Target, a NisI/SpaI family lantibiotic immunity lipoprotein from Bacillaceae (possibly one domain of it): MKIDRKLPKYELNKDNLQEIYYQGRTYMIQASKVDRHQLNKPIGKVAETITIDEHHQILSKKELRKIEVIPDQTDEKRTHLNFGWVYSIKDVNPDEEVAVTVNHQFLIAKRK

Starting design, a 71-residue minibinder: MKIYRYEVGGNELKVIYLVDDNGFPYLRFKLKPYKKLDKKTLKEIQKIVDKVFDAIDDAQEEYLLRRNLNQ

Co-folded model of the target and the binder:
């Protein structure tokens, strides 16, 4: 808990959820995964949850609070993307490549 | 799935507590308007929704922190 508060914030691009920014560096999140043992200690955090509807639209907090004034119908499916900590990768320069937690996976993020 | 029901001005507000495949907790809010919804009733319903939504924000934050610490 105390370590999380000290972690620098990597900014998520709300218009392109594959992009994170830190100190003028842009990283593109890849589909490529790494295992936890390939990672050092965390060096940063994105710390955001993005909710996407079935139409691939990002739902704002206002939309998530929306009261549905209709009978119970089939609910539209929602996908939650939980962006967590950012890690340096063993033997890799973090200015060029990092790993980011998305849900339960560590995904490689490469400098653009 | 858990459903919490509130009666407000003769209408039923359902607060639906859900957990996704990752274990992430979230809510949905549904209203059955059995009676005409005046401004007072709508404000009261909105207060309940806002309070419950703020509470889930805390639970979501705790879930994410625990997951990060356990990795």
């Amino acid at each position: 808990m105390k370590i999380d508060r000290k972690l620098p914030k990597y900014e998520l691009n709300k218009d392109n959820l594959q992009e994170i920014y830190y100190q003028g560096r842009t990283y593109m999140i890849q589909a490529s995964k790494v295992d936890r043992h390939q990672l050092n200690k965390p060096i940063g955090k994105v710390a955001e949850t993005i909710t996407i509807d079935e139409h691939h639209q990002i739902l704002s907090k206002k939309e998530l609070r929306k009261i549905e004034v209709i009978p119970d119908q089939t609910d539209e499916k929602r996908t939650h993307l939980n962006f967590g900590w950012v890690y340096s990768i063993k033997d890799v320069n973090p200015d060029e490549e990092v790993a980011v937690t998305v849900n339960h996976q560590f995904l490689i993020a490469k400098r653009k | 799935m858990k459903i919490y029901r509130y009666e407000v001005g003769g209408n039923e507000l359902k607060v639906i507590y859900l957990v996704d495949d990752n274990g992430f907790p979230y809510l949905r809010f549904k209203l059955k308007p059995y009676k005409k919804l005046d401004k007072k009733t709508l404000k009261e319903i909105q207060k309940i929704v806002d309070k419950v939504f703020d509470a889930i924000d805390d639970a979501q934050e705790e879930y994410l922190l625990r997951r990060n610490l356990n990795q």

The site combines a target loop with neighboring strands and a short helix. The binder's third strand pairs with the loop through backbone hydrogen bonds to target Glu68, and the binder's helix runs past target Lys61, Leu64, Arg65 and Ile67. The far end of that helix reaches target Trp85 and the target's N-terminus, while binder Phe24 rests on a strand surface around target His80. All structures and binding effects described here are computed by a structure prediction model, not measured in a laboratory.

The first mutant, R28Q in the binder's third strand, is predicted to bind more weakly than the starting design. Arg28 forms a salt bridge with target Glu68, touches Asp75 and hydrogen bonds to the backbone of Glu76, though it also lies near the like-charged Arg78. With glutamine, the model cannot place the binder reliably. This mostly acidic patch probably favors a positive charge.

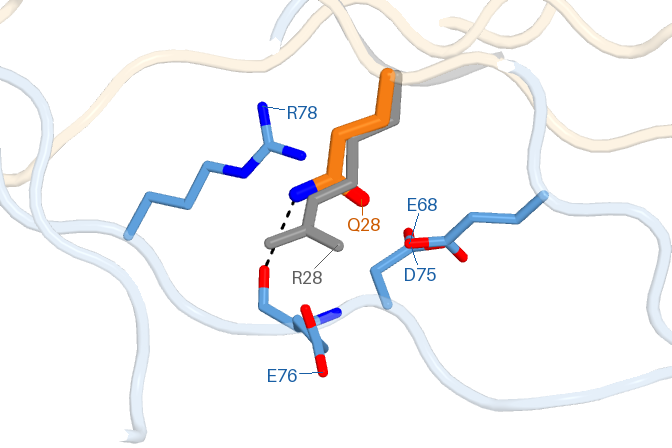
R28Q beside target Glu68, Asp75, Glu76 and Arg78, with the old side chain in gray, the new one in orange and target residues in blue. In every panel, a dashed line is a polar contact in that particular model; the text goes by what most predictions agree on, which may be fewer bonds.

With P33W, in the loop after that strand, the modelled interaction gets weaker. Tryptophan lies against target Val69 just as proline does, so its large ring finds no new partner. Binder Leu31 also loses contact with target Ile67, but these small differences do not clearly explain the result.

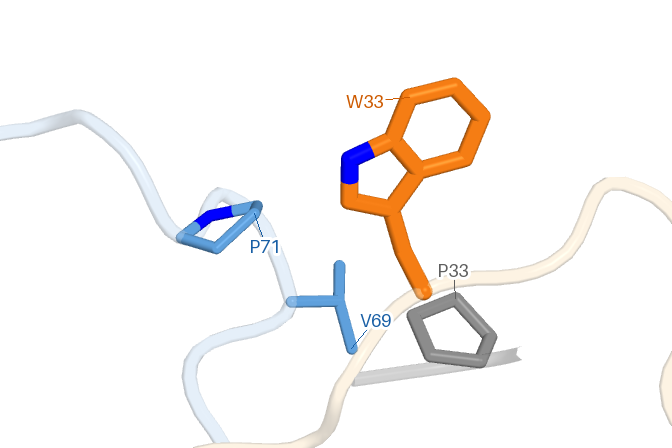
P33W with target Val69 and Pro71.

F53L, in the binder's helix, is predicted to weaken binding. Phe53 sits against target Leu64 and Arg65, and the leucine mutant has no dependable bound position. Leucine is still hydrophobic, so the likely loss is the reach and flat face of the ring, which suits the long side chain of an arginine.

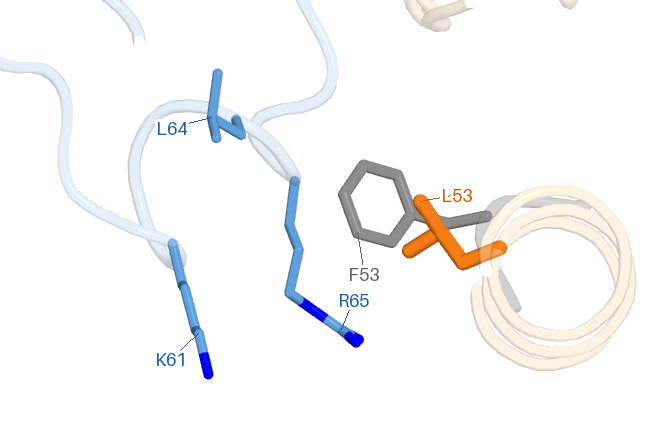
F53L with target Lys61, Leu64 and Arg65.

Further along the helix, L65Y makes the modelled interaction stronger. Leucine touches target Met1 and Asp4, whereas tyrosine lies against Lys2, Ile3, Asp4 and Trp85 and hydrogen bonds to the Ile3 backbone. Binder Glu62 gains a salt bridge with target Lys2 and binder Leu69 meets target Ile3, although binder Arg67 loses its bond to the backbone of target Asn103. A ring with a polar tip seems well suited to holding the target's N-terminus beside Trp85. This mutant becomes the working design.

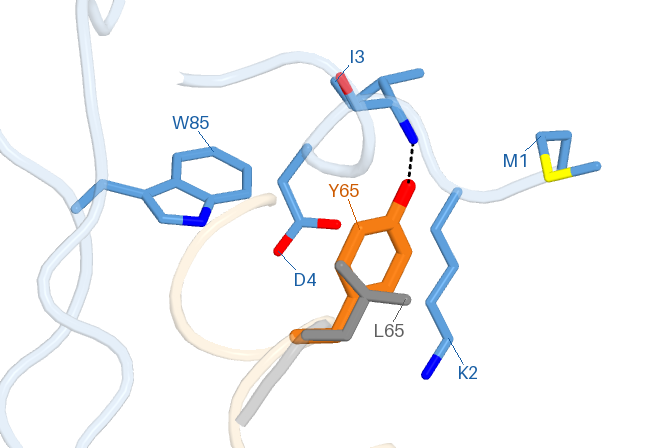
L65Y with target Met1, Lys2, Ile3, Asp4 and Trp85.

The F24A mutant, changed in the third strand, is predicted to bind far more weakly than the working design. Phe24 covers target Thr49, His80 and Asn82, a surface that a methyl group can hardly span. The model no longer settles on a binding arrangement, which suggests that the ring is an anchor.

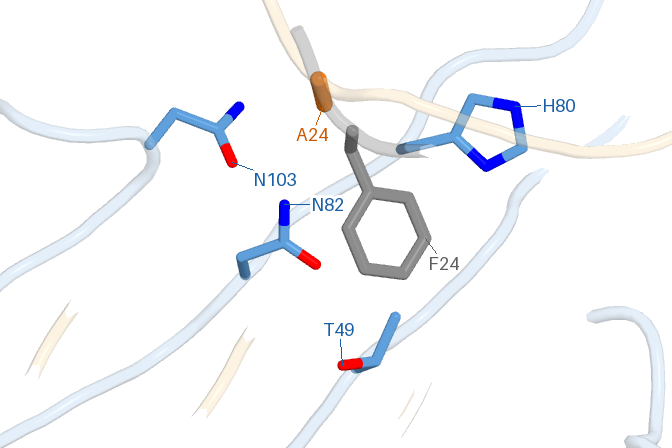
F24A with target Thr49, His80, Asn82 and Asn103.

Two helix swaps made together, F53V and Y63E, leave the modelled interaction much weaker. Binder Phe53 rests on target Leu64 and Arg65, while binder Tyr63 only grazes target His104. The double mutant cannot be placed with confidence. Losing the Phe53 ring would fit the leucine result, but the new glutamate may also contribute, and the effects cannot be separated.

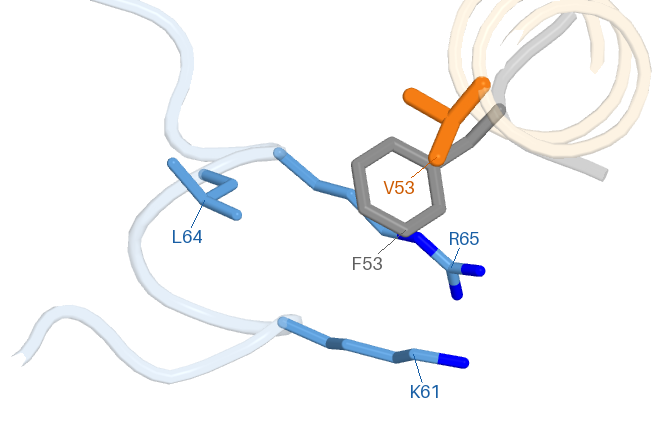
F53V with target Lys61, Leu64 and Arg65.

For F24S, predicted binding is far weaker. Serine offers a hydroxyl to the polar side chains of target Thr49, His80 and Asn82, yet the complex is left uncertain, as it is with alanine. A small polar group apparently cannot replace the surface that phenylalanine covers.

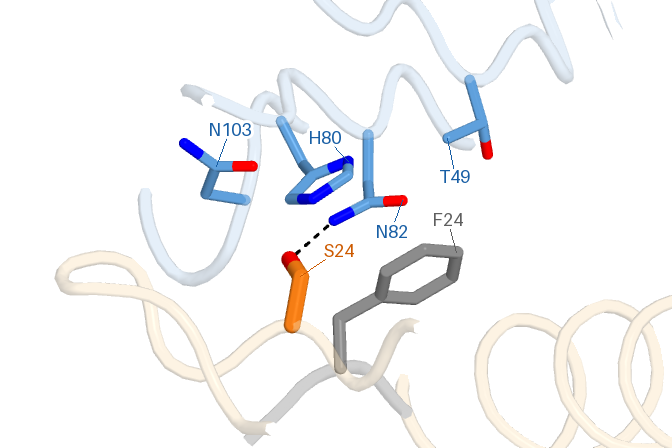
F24S with target Thr49, His80, Asn82 and Asn103.

N68E, near the end of the binder's helix, is predicted to bind more tightly. Asparagine touches only target Trp85. The longer glutamate fits against Gly84, Trp85 and Thr101, and hydrogen bonds to the Trp85 backbone and to Tyr87 and Thr101. Its carboxylate is a good acceptor and probably now has the reach to meet these donors. Elsewhere, salt bridges form from binder Arg28 to target Glu76 and from binder Asp54 to target Arg65. The swap joins L65Y in the working design.

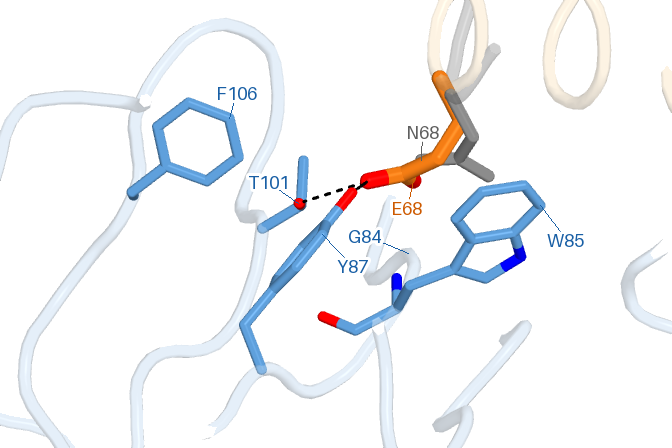
N68E with target Gly84, Trp85, Tyr87, Thr101 and Phe106.

When P33I in the loop is combined with D57E in the helix, the modelled interaction gets stronger. Both positions keep their partners: Ile33 touches target Val69, and Glu57 forms the salt bridge with target Lys61. Binder Arg28, Lys30 and Leu31 even lose contacts, with target Glu76, Glu68 and Ile67 respectively. The contacts do not explain the gain, and neither swap can be credited alone. The Leu31 contact is also lost with P33W, so its loss is a poor guide to the outcome. Both swaps are carried forward.

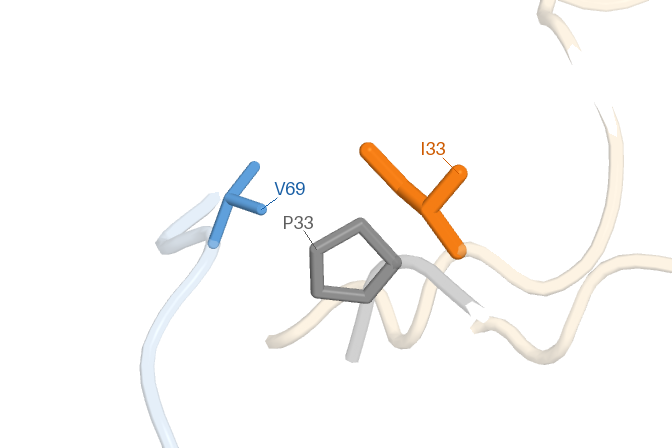
P33I with target Val69.

F24H is predicted to bind much more weakly than the updated working design. Histidine stays against target His80 and hydrogen bonds to Asn82, but no longer touches Thr49. Binder Asp20 and Arg67 lose their hydrogen bonds to target His80 and Asn82, and the new contacts, from binder Asp21 to target Lys77 and binder Tyr26 to target Arg78, evidently do not compensate. Taken with alanine and serine, this points to a need for a large nonpolar ring.

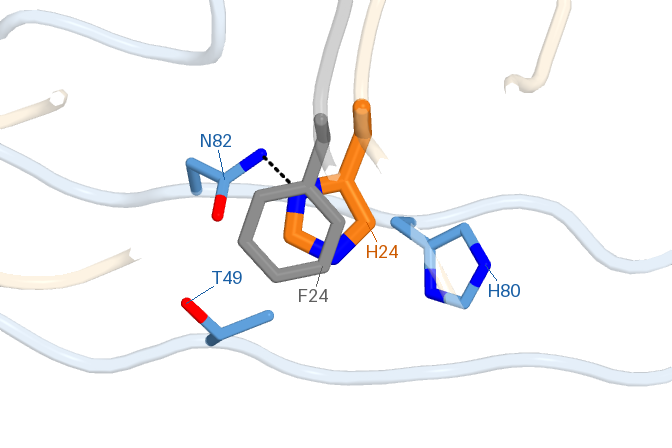
F24H with target Thr49, His80 and Asn82.

Predicted binding is essentially unchanged by R67K in the binder's helix. Arginine hydrogen bonds to target Asn82 and His104 and touches Asn103, whereas lysine keeps only a contact with His104. Those hydrogen bonds seem to add little, perhaps because water can satisfy the same groups. The working design keeps Arg67.

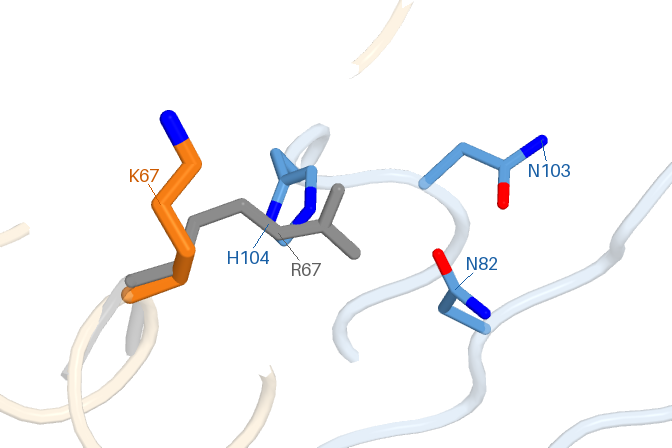
R67K with target Asn82, Asn103 and His104.

With E62I, also in the helix, the modelled interaction stays about the same. The salt bridge to target Lys2 disappears and isoleucine finds no lasting partner. Binder Tyr65 and Leu69 also let go of target Ile3. These particular links to the N-terminus therefore look dispensable, and the advantage of Tyr65 may rest more on its other contacts. The swap is not kept.

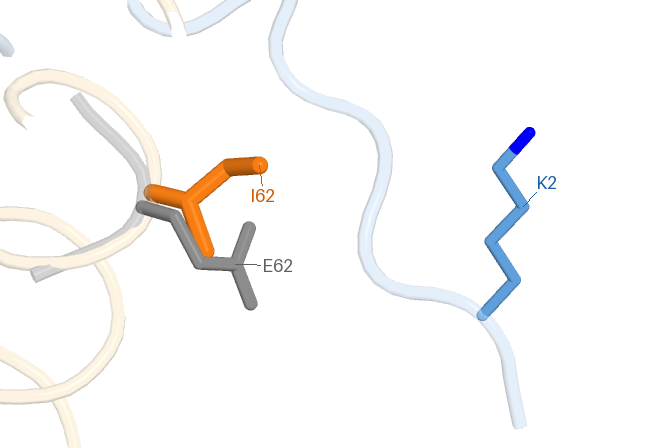
E62I with target Lys2.

The third-strand mutant F29M is predicted to bind far more weakly. Methionine preserves the backbone pairing with target Glu68 and the contact with Ile67, but loses the contact that phenylalanine makes with Arg65. Target Arg65 also changes salt-bridge partner, from binder Asp50 to binder Glu57. The rigid ring may hold that arginine in position in a way a flexible chain cannot.

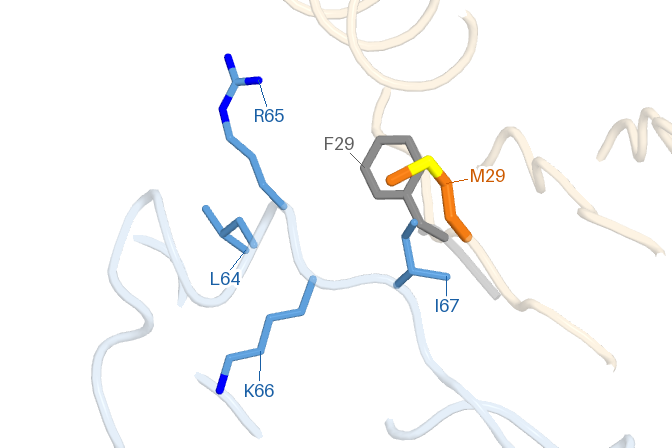
F29M with target Leu64, Arg65, Lys66 and Ile67.

K14R, in the binder's second strand, strengthens the modelled interaction. Lysine has no persistent contact with the target, while arginine lies against target Ile70. The charge is the same, so the benefit plausibly comes from the longer side chain and its flat end covering this hydrophobic loop residue. Arg14 enters the working design.

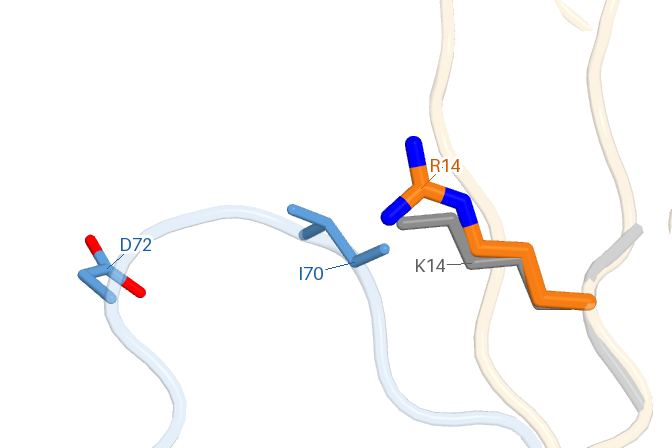
K14R with target Ile70 and Asp72.

The R28K mutant is predicted to bind about as tightly as the working design. Lysine gives up the salt bridge with target Glu68 for one with Asp75, keeps the hydrogen bond to the Glu76 backbone and remains near Arg78. Binder Tyr26 and Leu27 pick up contacts with target Arg78. Set beside the glutamine result, this suggests that positive charge matters more than which acid receives it. Arg28 stays.

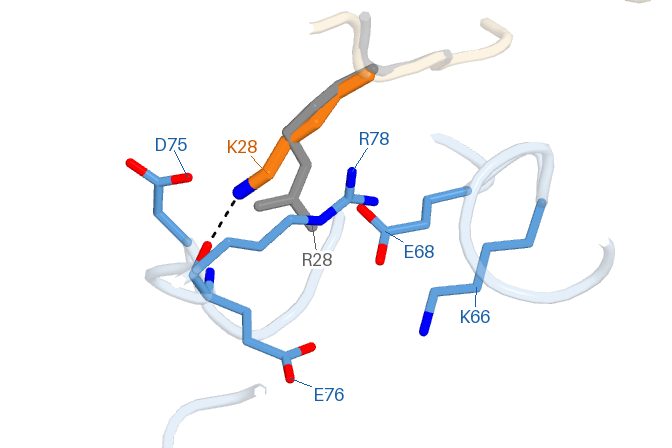
R28K with target Lys66, Glu68, Asp75, Glu76 and Arg78.

With V49D in the binder's helix, the modelled interaction gets far weaker. Val49 makes a hydrophobic contact with target Ile67, and the aspartate mutant yields no trustworthy complex. Pressing a carboxylate against isoleucine would strip it of water without supplying a polar partner, which is the likely cost.

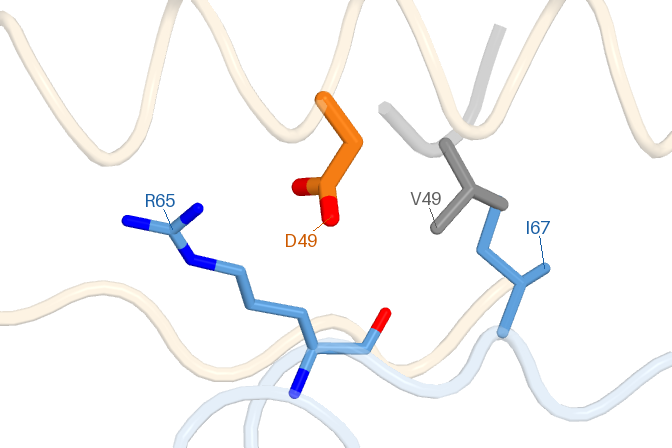
V49D with target Arg65 and Ile67.

The best design overall carries K14R, P33I, D57E, L65Y and N68E. It is predicted to bind far more tightly than the starting design, and its interface is modelled with confidence.

Final design: MKIYRYEVGGNELRVIYLVDDNGFPYLRFKLKIYKKLDKKTLKEIQKIVDKVFDAIEDAQEEYLYRRELNQ

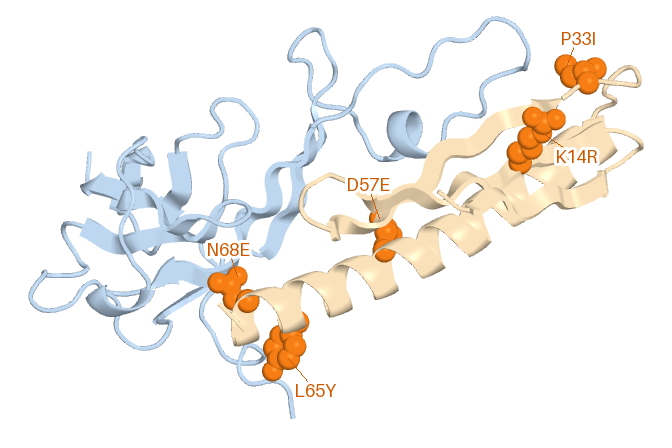
The whole final complex, with the target in pale blue, the binder in pale orange and the side chains that differ from the start as orange spheres.

The predictions favor a binder that pairs a strand with the target loop at Glu68 and Ile70 and surrounds this pairing with nonpolar anchors. Binder Phe24 covers target Thr49, His80 and Asn82, while binder Phe29 and Phe53 both meet target Arg65, with Ile67 and Leu64 alongside. Binder Val49 gives target Ile67 a small hydrophobic partner. At the end of the binder's helix, the model prefers Tyr65 between the target's N-terminus and Trp85, and Glu68 as an acceptor for the target's Trp85 backbone, Tyr87 and Thr101.

On the binder's strands, the predictions favor arginine at 14 against target Ile70 and either arginine or lysine at 28 facing the acidic loop. Binder Ile33 and Glu57 are supported only as a pair, and positions 62 and 67 tolerate the swaps tried. The changes to avoid, on these predictions, are smaller, more polar or more flexible replacements for the anchoring phenylalanines, a neutral residue at 28, tryptophan at 33 and an acid at 49 against target Ile67.